# Interface changes in a minibinder against a SnoaL-like protein

The target is a SnoaL-like polyketide cyclase family protein from Favolaschia claudopus.

Target sequence: MRTSASTLFSVLALAIGLVESASSQTIPKGVPCKVHHASPRTQKAIFEAYVKAMYIEKNIPKAFNNVVAADYIQHNPAGPDGFDAAYVGLSQLLANPELEVQILHLAFEAPYGWVHLRMDGFQPNATAGLDLYRMNGTCFQEHWDVLQERPATALNDHPLF

Starting binder sequence: RKLTDEEKAEVGDRFVDAGEEKKRSNSDDDSEFVAAVREVFESVMDDDDIDDDDKEWARDLLRLFFNLYGGDEEELEELLKR

Predicted starting complex, target first:
Amino acid sequence: MRTSASTLFSVLALAIGLVESASSQTIPKGVPCKVHHASPRTQKAIFEAYVKAMYIEKNIPKAFNNVVAADYIQHNPAGPDGFDAAYVGLSQLLANPELEVQILHLAFEAPYGWVHLRMDGFQPNATAGLDLYRMNGTCFQEHWDVLQERPATALNDHPLF
Amino acid sequence: RKLTDEEKAEVGDRFVDAGEEKKRSNSDDDSEFVAAVREVFESVMDDDDIDDDDKEWARDLLRLFFNLYGGDEEELEELLKR
Repeated sequence: MRTSASTLFSVLALAIGLVESASSQTIPKGVPCKVHHASPRTQKAIFEAYVKAMYIEKNIPKAFNNVVAADYIQHNPAGPDGFDAAYVGLSQLLANPELEVQILHLAFEAPYGWVHLRMDGFQPNATAGLDLYRMNGTCFQEHWDVLQERPATALNDHPLF
Repeated sequence: RKLTDEEKAEVGDRFVDAGEEKKRSNSDDDSEFVAAVREVFESVMDDDDIDDDDKEWARDLLRLFFNLYGGDEEELEELLKR
């Protein structure tokens, strides 16, 4: 593999380059959420505001600071546990101007919240996503997701969405 | 004294009410939001009988709602000096 000035784009855009950039960039340190009591109504309000900040505004400091727990549990095998890993990783992902995120559906039944997503610019083909969150009091404590890219060899004409 | 879970829920409901009103108004001016949350926050902080742990709870709730619903960071810092 040859590296030159003209190939900076391809090397630095790789996942390894993103990790290196994150470790060398001055990303402001986040402020984890301290768990406090919250009624189901309060949790729903926090969830809906989080969804706007995270998916519509793509503003990770707003979505995470004082919102996501320090010991955030990550079930997506592509990411480690913890506030810091999610904060840095999502900041890098959502900074991509080609990434388009569309909320298709959302639901909240305390302490769980679901967001059904369409993502474009994440993979070669449109990706359907489902994010599941568990809240612990005022904080987001746990995250799961399922991601599906539409295959080139689809057997029907219906979109994933 | 410590706040009960019911008292904390009532405080939380007032913060939620302020946030919902800001969403409904769809206004770039957040002065009504800040005024509403200030009133709630001060109702806890100005009560000398409430213990320090619950006052810290109120500070964290204020930080959370300012972060999510918007509000000037300088105004948040001024409120937190209480």

Every structure and binding outcome here comes from prediction, not measurement.

## Helices 1 and 3 against the target

The first mutant changes the starting binder, the initial template, by E20->D and F65->R. E20 lies near the like-charged target E48, and F65 grazes target T42. The pair scores below the template. D20 forms a salt bridge with target R41 and R65 only skims target A45, while the bridges from binder D13 to target R41 and binder K23 to target E48 disappear. These losses may outweigh the gain.

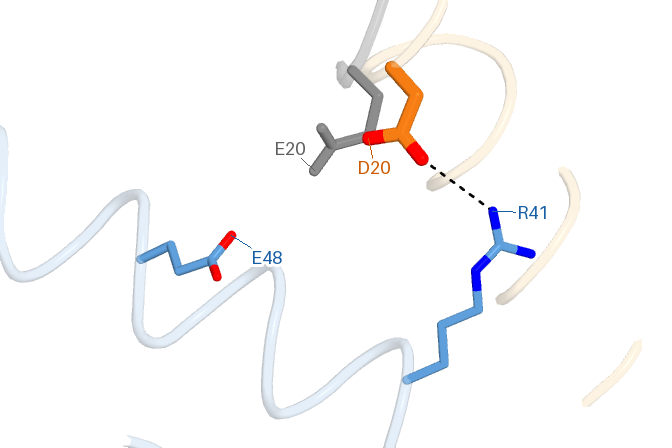
E20->D is shown with the old side chain in gray, the new one in orange, and target R41 and E48 in blue. These views use one predicted model apiece and draw its polar contacts as dashes; a bond that most other predictions lack is treated as absent in the text.

V16->S and N67->H alter a valine resting against target R41, T42 and A45 and an asparagine hydrogen-bonded to the backbone of target K62 and N65. Together they are expected to hurt. Histidine preserves those bonds, but serine hardly reaches its neighbors, so lost nonpolar contact is a possible cause.

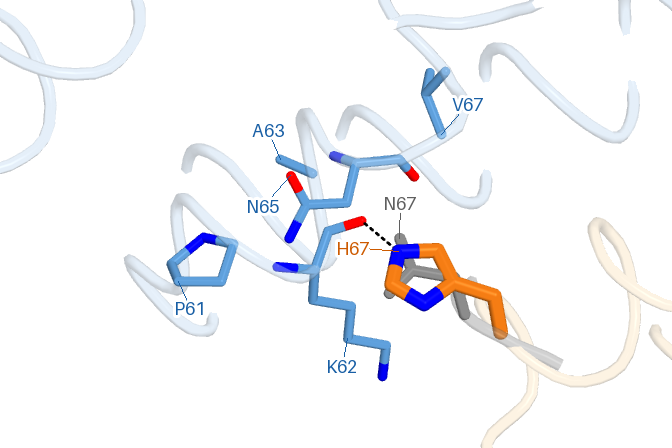
N67->H lies beside target K62, N65 and their neighbors.

D5->T and W57->T replace residues lying against target H37 and H36, respectively. The mutant is predicted to be harmless but no improvement, so the template stays. Both threonines retain the contacts, and T57 adds a hydrogen bond to H36, suggesting that a large ring is dispensable here.

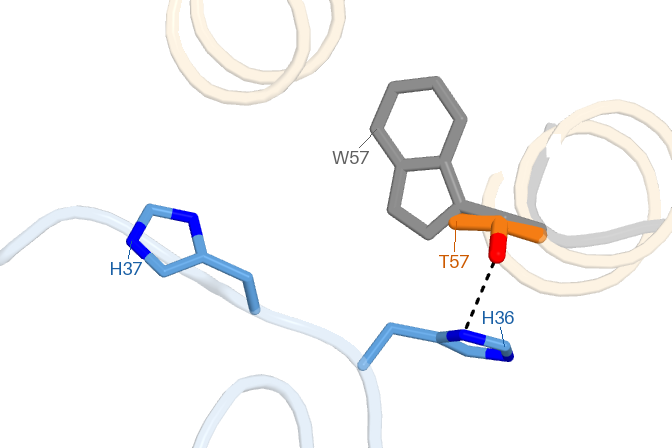
W57->T is shown with target H36 and H37.

The next mutant combines L61->K, at the fringe of target T138, with L68->V, where leucine nestles against target I46, A49 and V67. It is predicted to destabilize the complex. K61 bonds to the backbone of target H37, but the shorter V68 misses target V67, and binder D13 loses its salt bridge. Poorer hydrophobic filling or the added charge could be responsible.

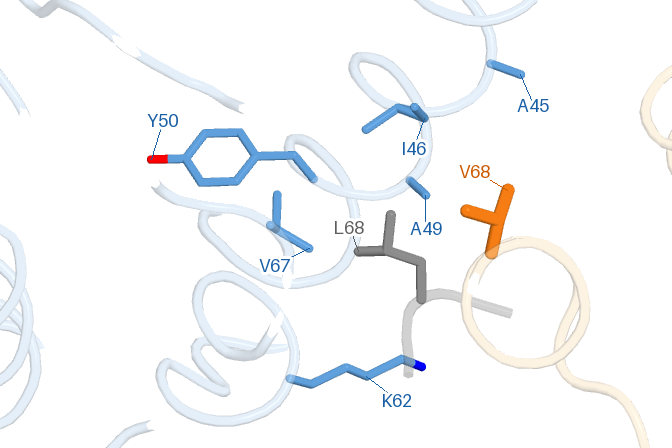
L68->V sits among target residues including I46, A49 and V67.

## Around target R41 and away from the interface

D17->P and K23->Y replace the salt-bridge partners of target R41 and E48, respectively. This mutant scores far below the template. Both bridges vanish, as does that of binder D13, and Y23 meets target L106 in an altered pose. Proline may distort helix 1, compounding the loss of charge pairing.

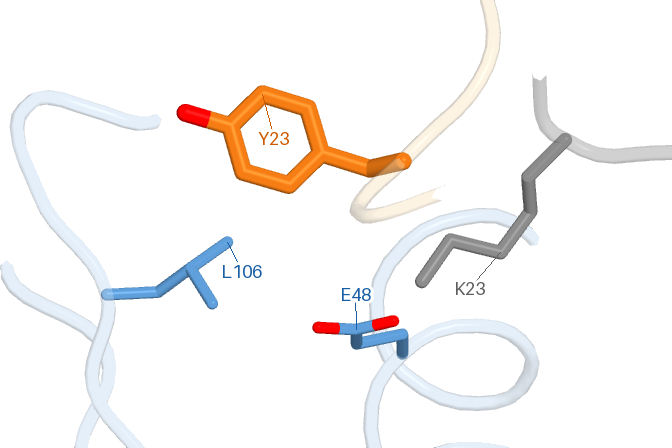
K23->Y is shown with target E48 and L106, the old binder overlaid on the new pose.

D17->M also replaces the aspartate paired with target R41, while L61->V shortens the leucine that skims target T138. The combination is predicted to be very harmful. M17 scarcely reaches R41, V61 has no stable contact, and binder K23 loses its bridge to target E48. A second large drop, this time without proline, suggests that D17 matters, although neither mutant isolates it.

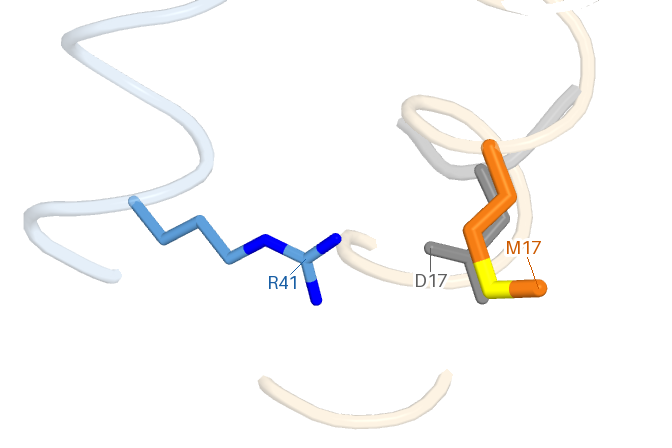
D17->M appears next to target R41.

D13->Q alone changes an aspartate that holds target R41 through a salt bridge and a backbone hydrogen bond. It is expected to hurt. Glutamine still hydrogen-bonds to R41, but binder V16 and D17 lose their hold on that arginine. The longer side chain may displace it from these partners.

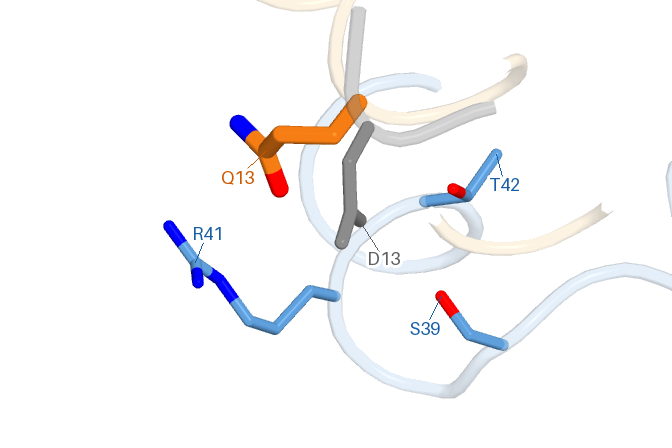
D13->Q is drawn with target S39, R41 and T42.

D52->E in helix 3 and E77->Q in helix 4 affect residues with no lasting target contact. The mutant scores level with the template and is not kept. Neither new residue engages the target, which probably explains the indifference.

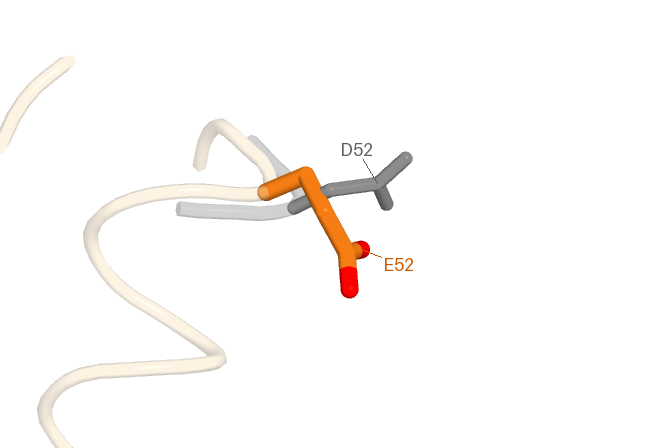
D52->E is shown with no target residue near enough to draw.

V16->A trims the valine against target R41, T42 and A45, and D60->V replaces a hydrogen-bond partner of target H36. The pair is expected neither to help nor to hurt. A16 keeps only R41, and V60 touches H36 without the bond. Binder F65 settles against target T42, A45 and I46, perhaps compensating.

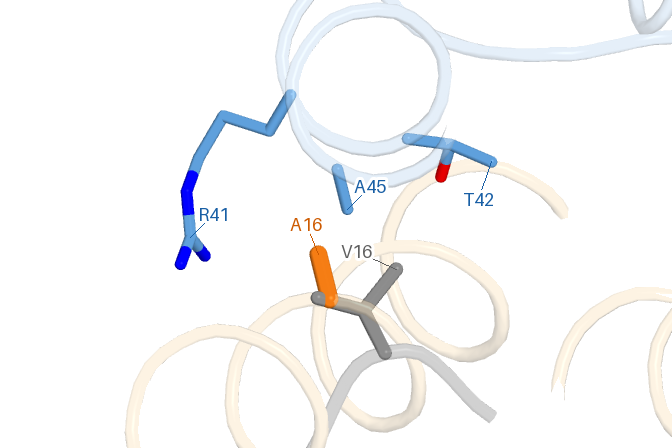
V16->A faces target R41, T42 and A45.

## Helix 1 along target H37 to R41

Still on the starting template, D13->N removes the charge that pairs with target R41. The change is predicted to be harmless, with no gain. Asparagine hydrogen-bonds to R41 and leaves other contacts intact. Since glutamine is also neutral but fares worse, length appears to matter more than charge here.

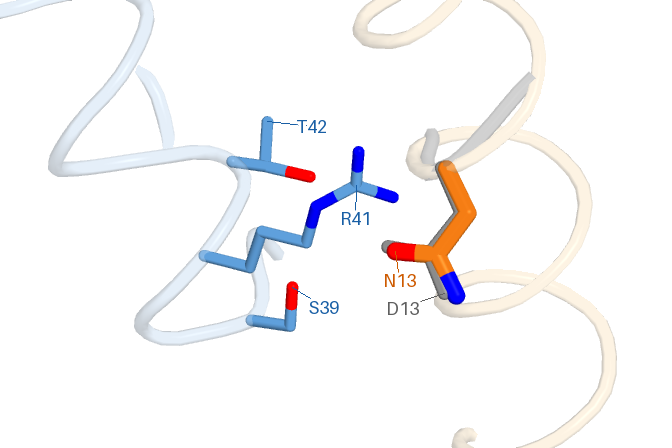
D13->N appears with target S39, R41 and T42.

A9->D replaces an alanine that only brushes target S39. It is predicted to stabilize the complex, and this mutant becomes the template. D9 hydrogen-bonds to target H37, which a methyl side chain cannot do, and this bond likely accounts for the gain.

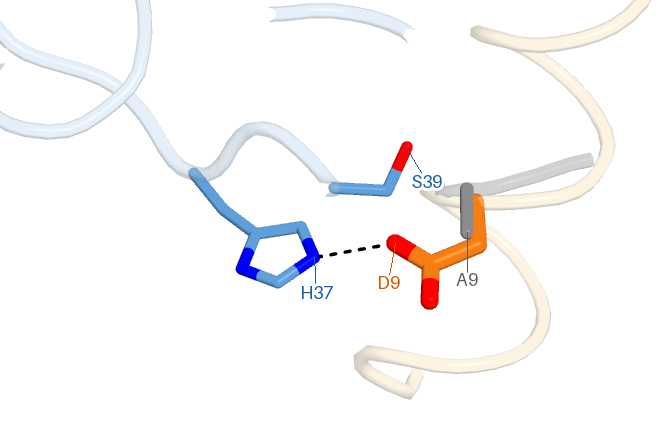
A9->D lies near target H37 and S39.

On this template, D13->S shortens the aspartate bridged to target R41. The mutant scores about the same and is set aside. Serine keeps the backbone hydrogen bond and makes a further bond to R41, while binder E20, bridged to R41 in this template, loses that pairing and lies near target E48. A short polar residue again seems sufficient.

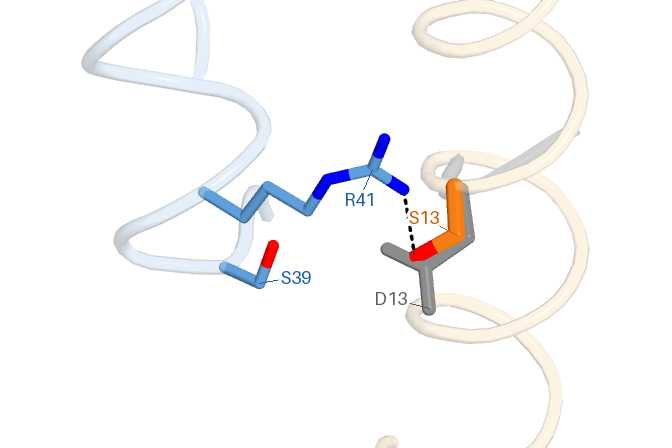
D13->S is shown beside target S39 and R41.

## The hydrophobic patch and the polar margins

L68->F enlarges the residue lying against target I46, A49 and V67. The change is predicted to be helpful and joins D9 in the template. The ring gives up I46, retains A49 and V67, and reaches target Y50 and K62. Binder W57 also gains a bond to the backbone of target H37. Broader nonpolar coverage probably outweighs the contacts lost at target N65 and T138.

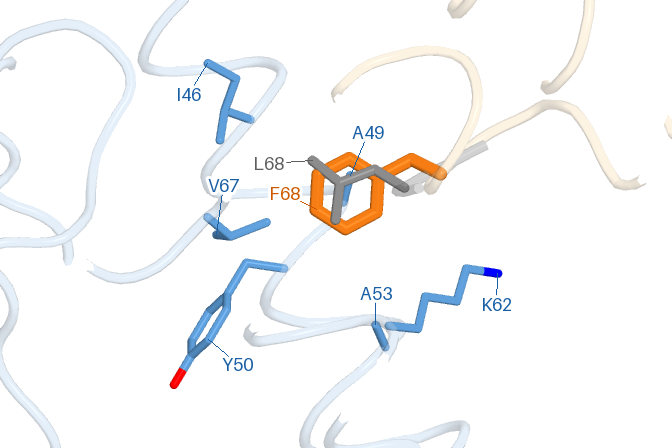
L68->F is surrounded by target I46, A49, Y50, A53, K62 and V67.

D9->Q alters the aspartate that bonds to target H37 and touches S39, while Y69->V replaces a tyrosine now only grazing target A45 and A49. The pair is predicted to destabilize the complex strongly. Q9 keeps S39 but loses the bond, V69 makes no stable contact, and binder K23 parts from target E48. The lost H37 bond plausibly contributes, though the changes cannot be separated.

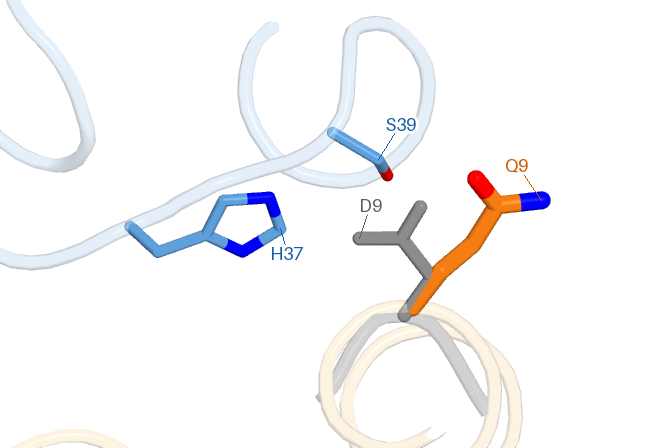
D9->Q is drawn with target H37 and S39.

D28->E changes a loop residue that does not engage the target, and L64->I reshapes a leucine touching target I46. The mutant scores above the template, and both changes are carried forward. E28 remains unengaged, whereas I64 contacts target I46, N66, V67 and T138, and binder R63 regains contact with N66. A closer fit of isoleucine is the likelier cause, although it is not tested alone.

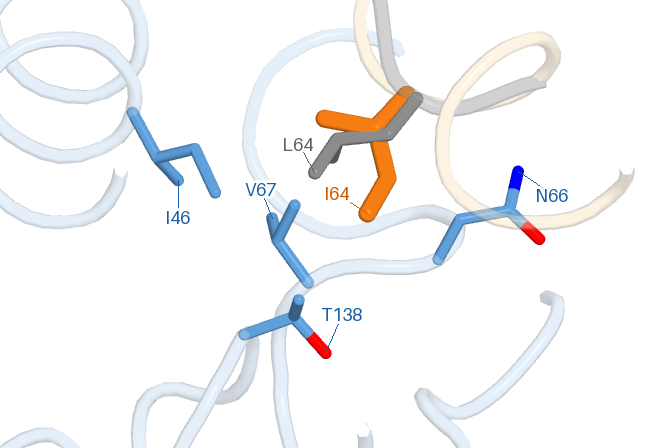
L64->I faces target I46, N66, V67 and T138.

E56->F replaces a glutamate salt-bridged to target K34. It is predicted to be harmless but brings no benefit, so E56 stays. F56 merely skims target H36, and binder F68 gains a backbone hydrogen bond to target K62. The lost bridge may contribute little, as is common for exposed ion pairs.

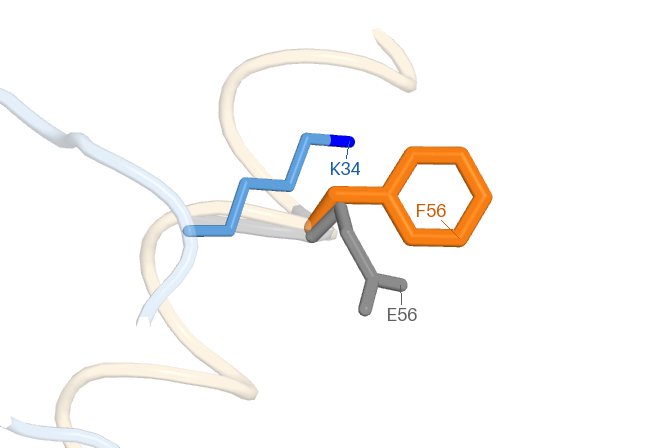
E56->F appears with target K34.

R63->N shortens the arginine resting on target N66, and F68->L removes the ring that touches target A49, Y50, K62 and V67. Together they are expected to hurt greatly. N63 has no stable contact, and in a shifted pose L68 meets target A45, E48 and A49, with a backbone hydrogen bond to target K52. Helix 3 appears to lose its anchoring, to which either change may contribute.

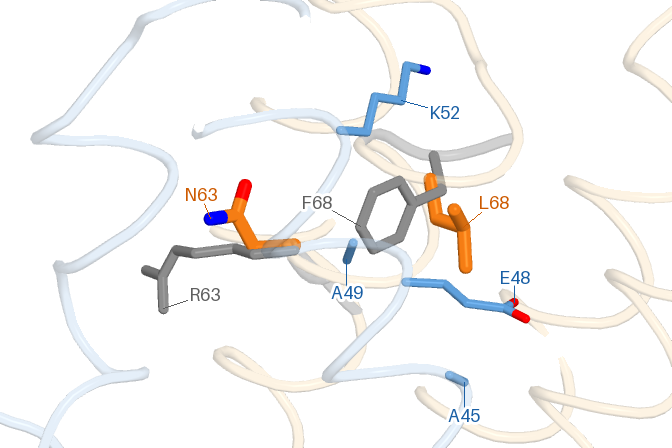
F68->L and R63->N are shown with target A45, E48, A49 and K52, the old binder overlaid on the new pose.

## The whole interface

The best design carries A9->D, D28->E, L64->I and L68->F. It scores far above the starting binder, and its interface is predicted with confidence.

Final binder sequence: RKLTDEEKDEVGDRFVDAGEEKKRSNSEDDSEFVAAVREVFESVMDDDDIDDDDKEWARDLLRIFFNFYGGDEEELEELLKR

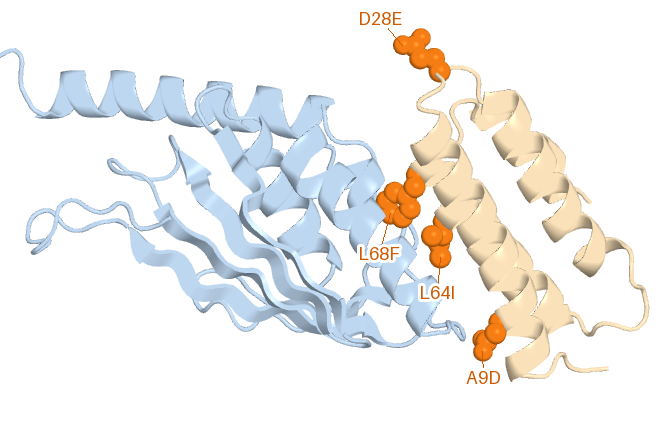
The final complex shows the target in pale blue, the binder in pale orange, and side chains that differ from the start as orange spheres.

On binder helix 1, the predictions favor polar and charge complementarity: aspartate at 9 for target H37, a short hydrogen-bonding residue at 13 for target R41, and probably D17 and K23 to pair with target R41 and E48. On helix 3, they favor nonpolar bulk that fits: phenylalanine at 68 against target A49, Y50, K62 and V67, and probably isoleucine at 64 against target I46, N66, V67 and T138. Binder positions 5, 52, 56, 57, 60 and 77 tolerate the changes tried, and 16 accepts alanine alongside V60.

The predictions disfavor glutamine at binder position 13. On the less direct evidence of paired changes, they also argue against removing D9, D17 or K23, shrinking residues 63, 68 or 69, placing serine at 16, and putting positive charge at 61 or 65.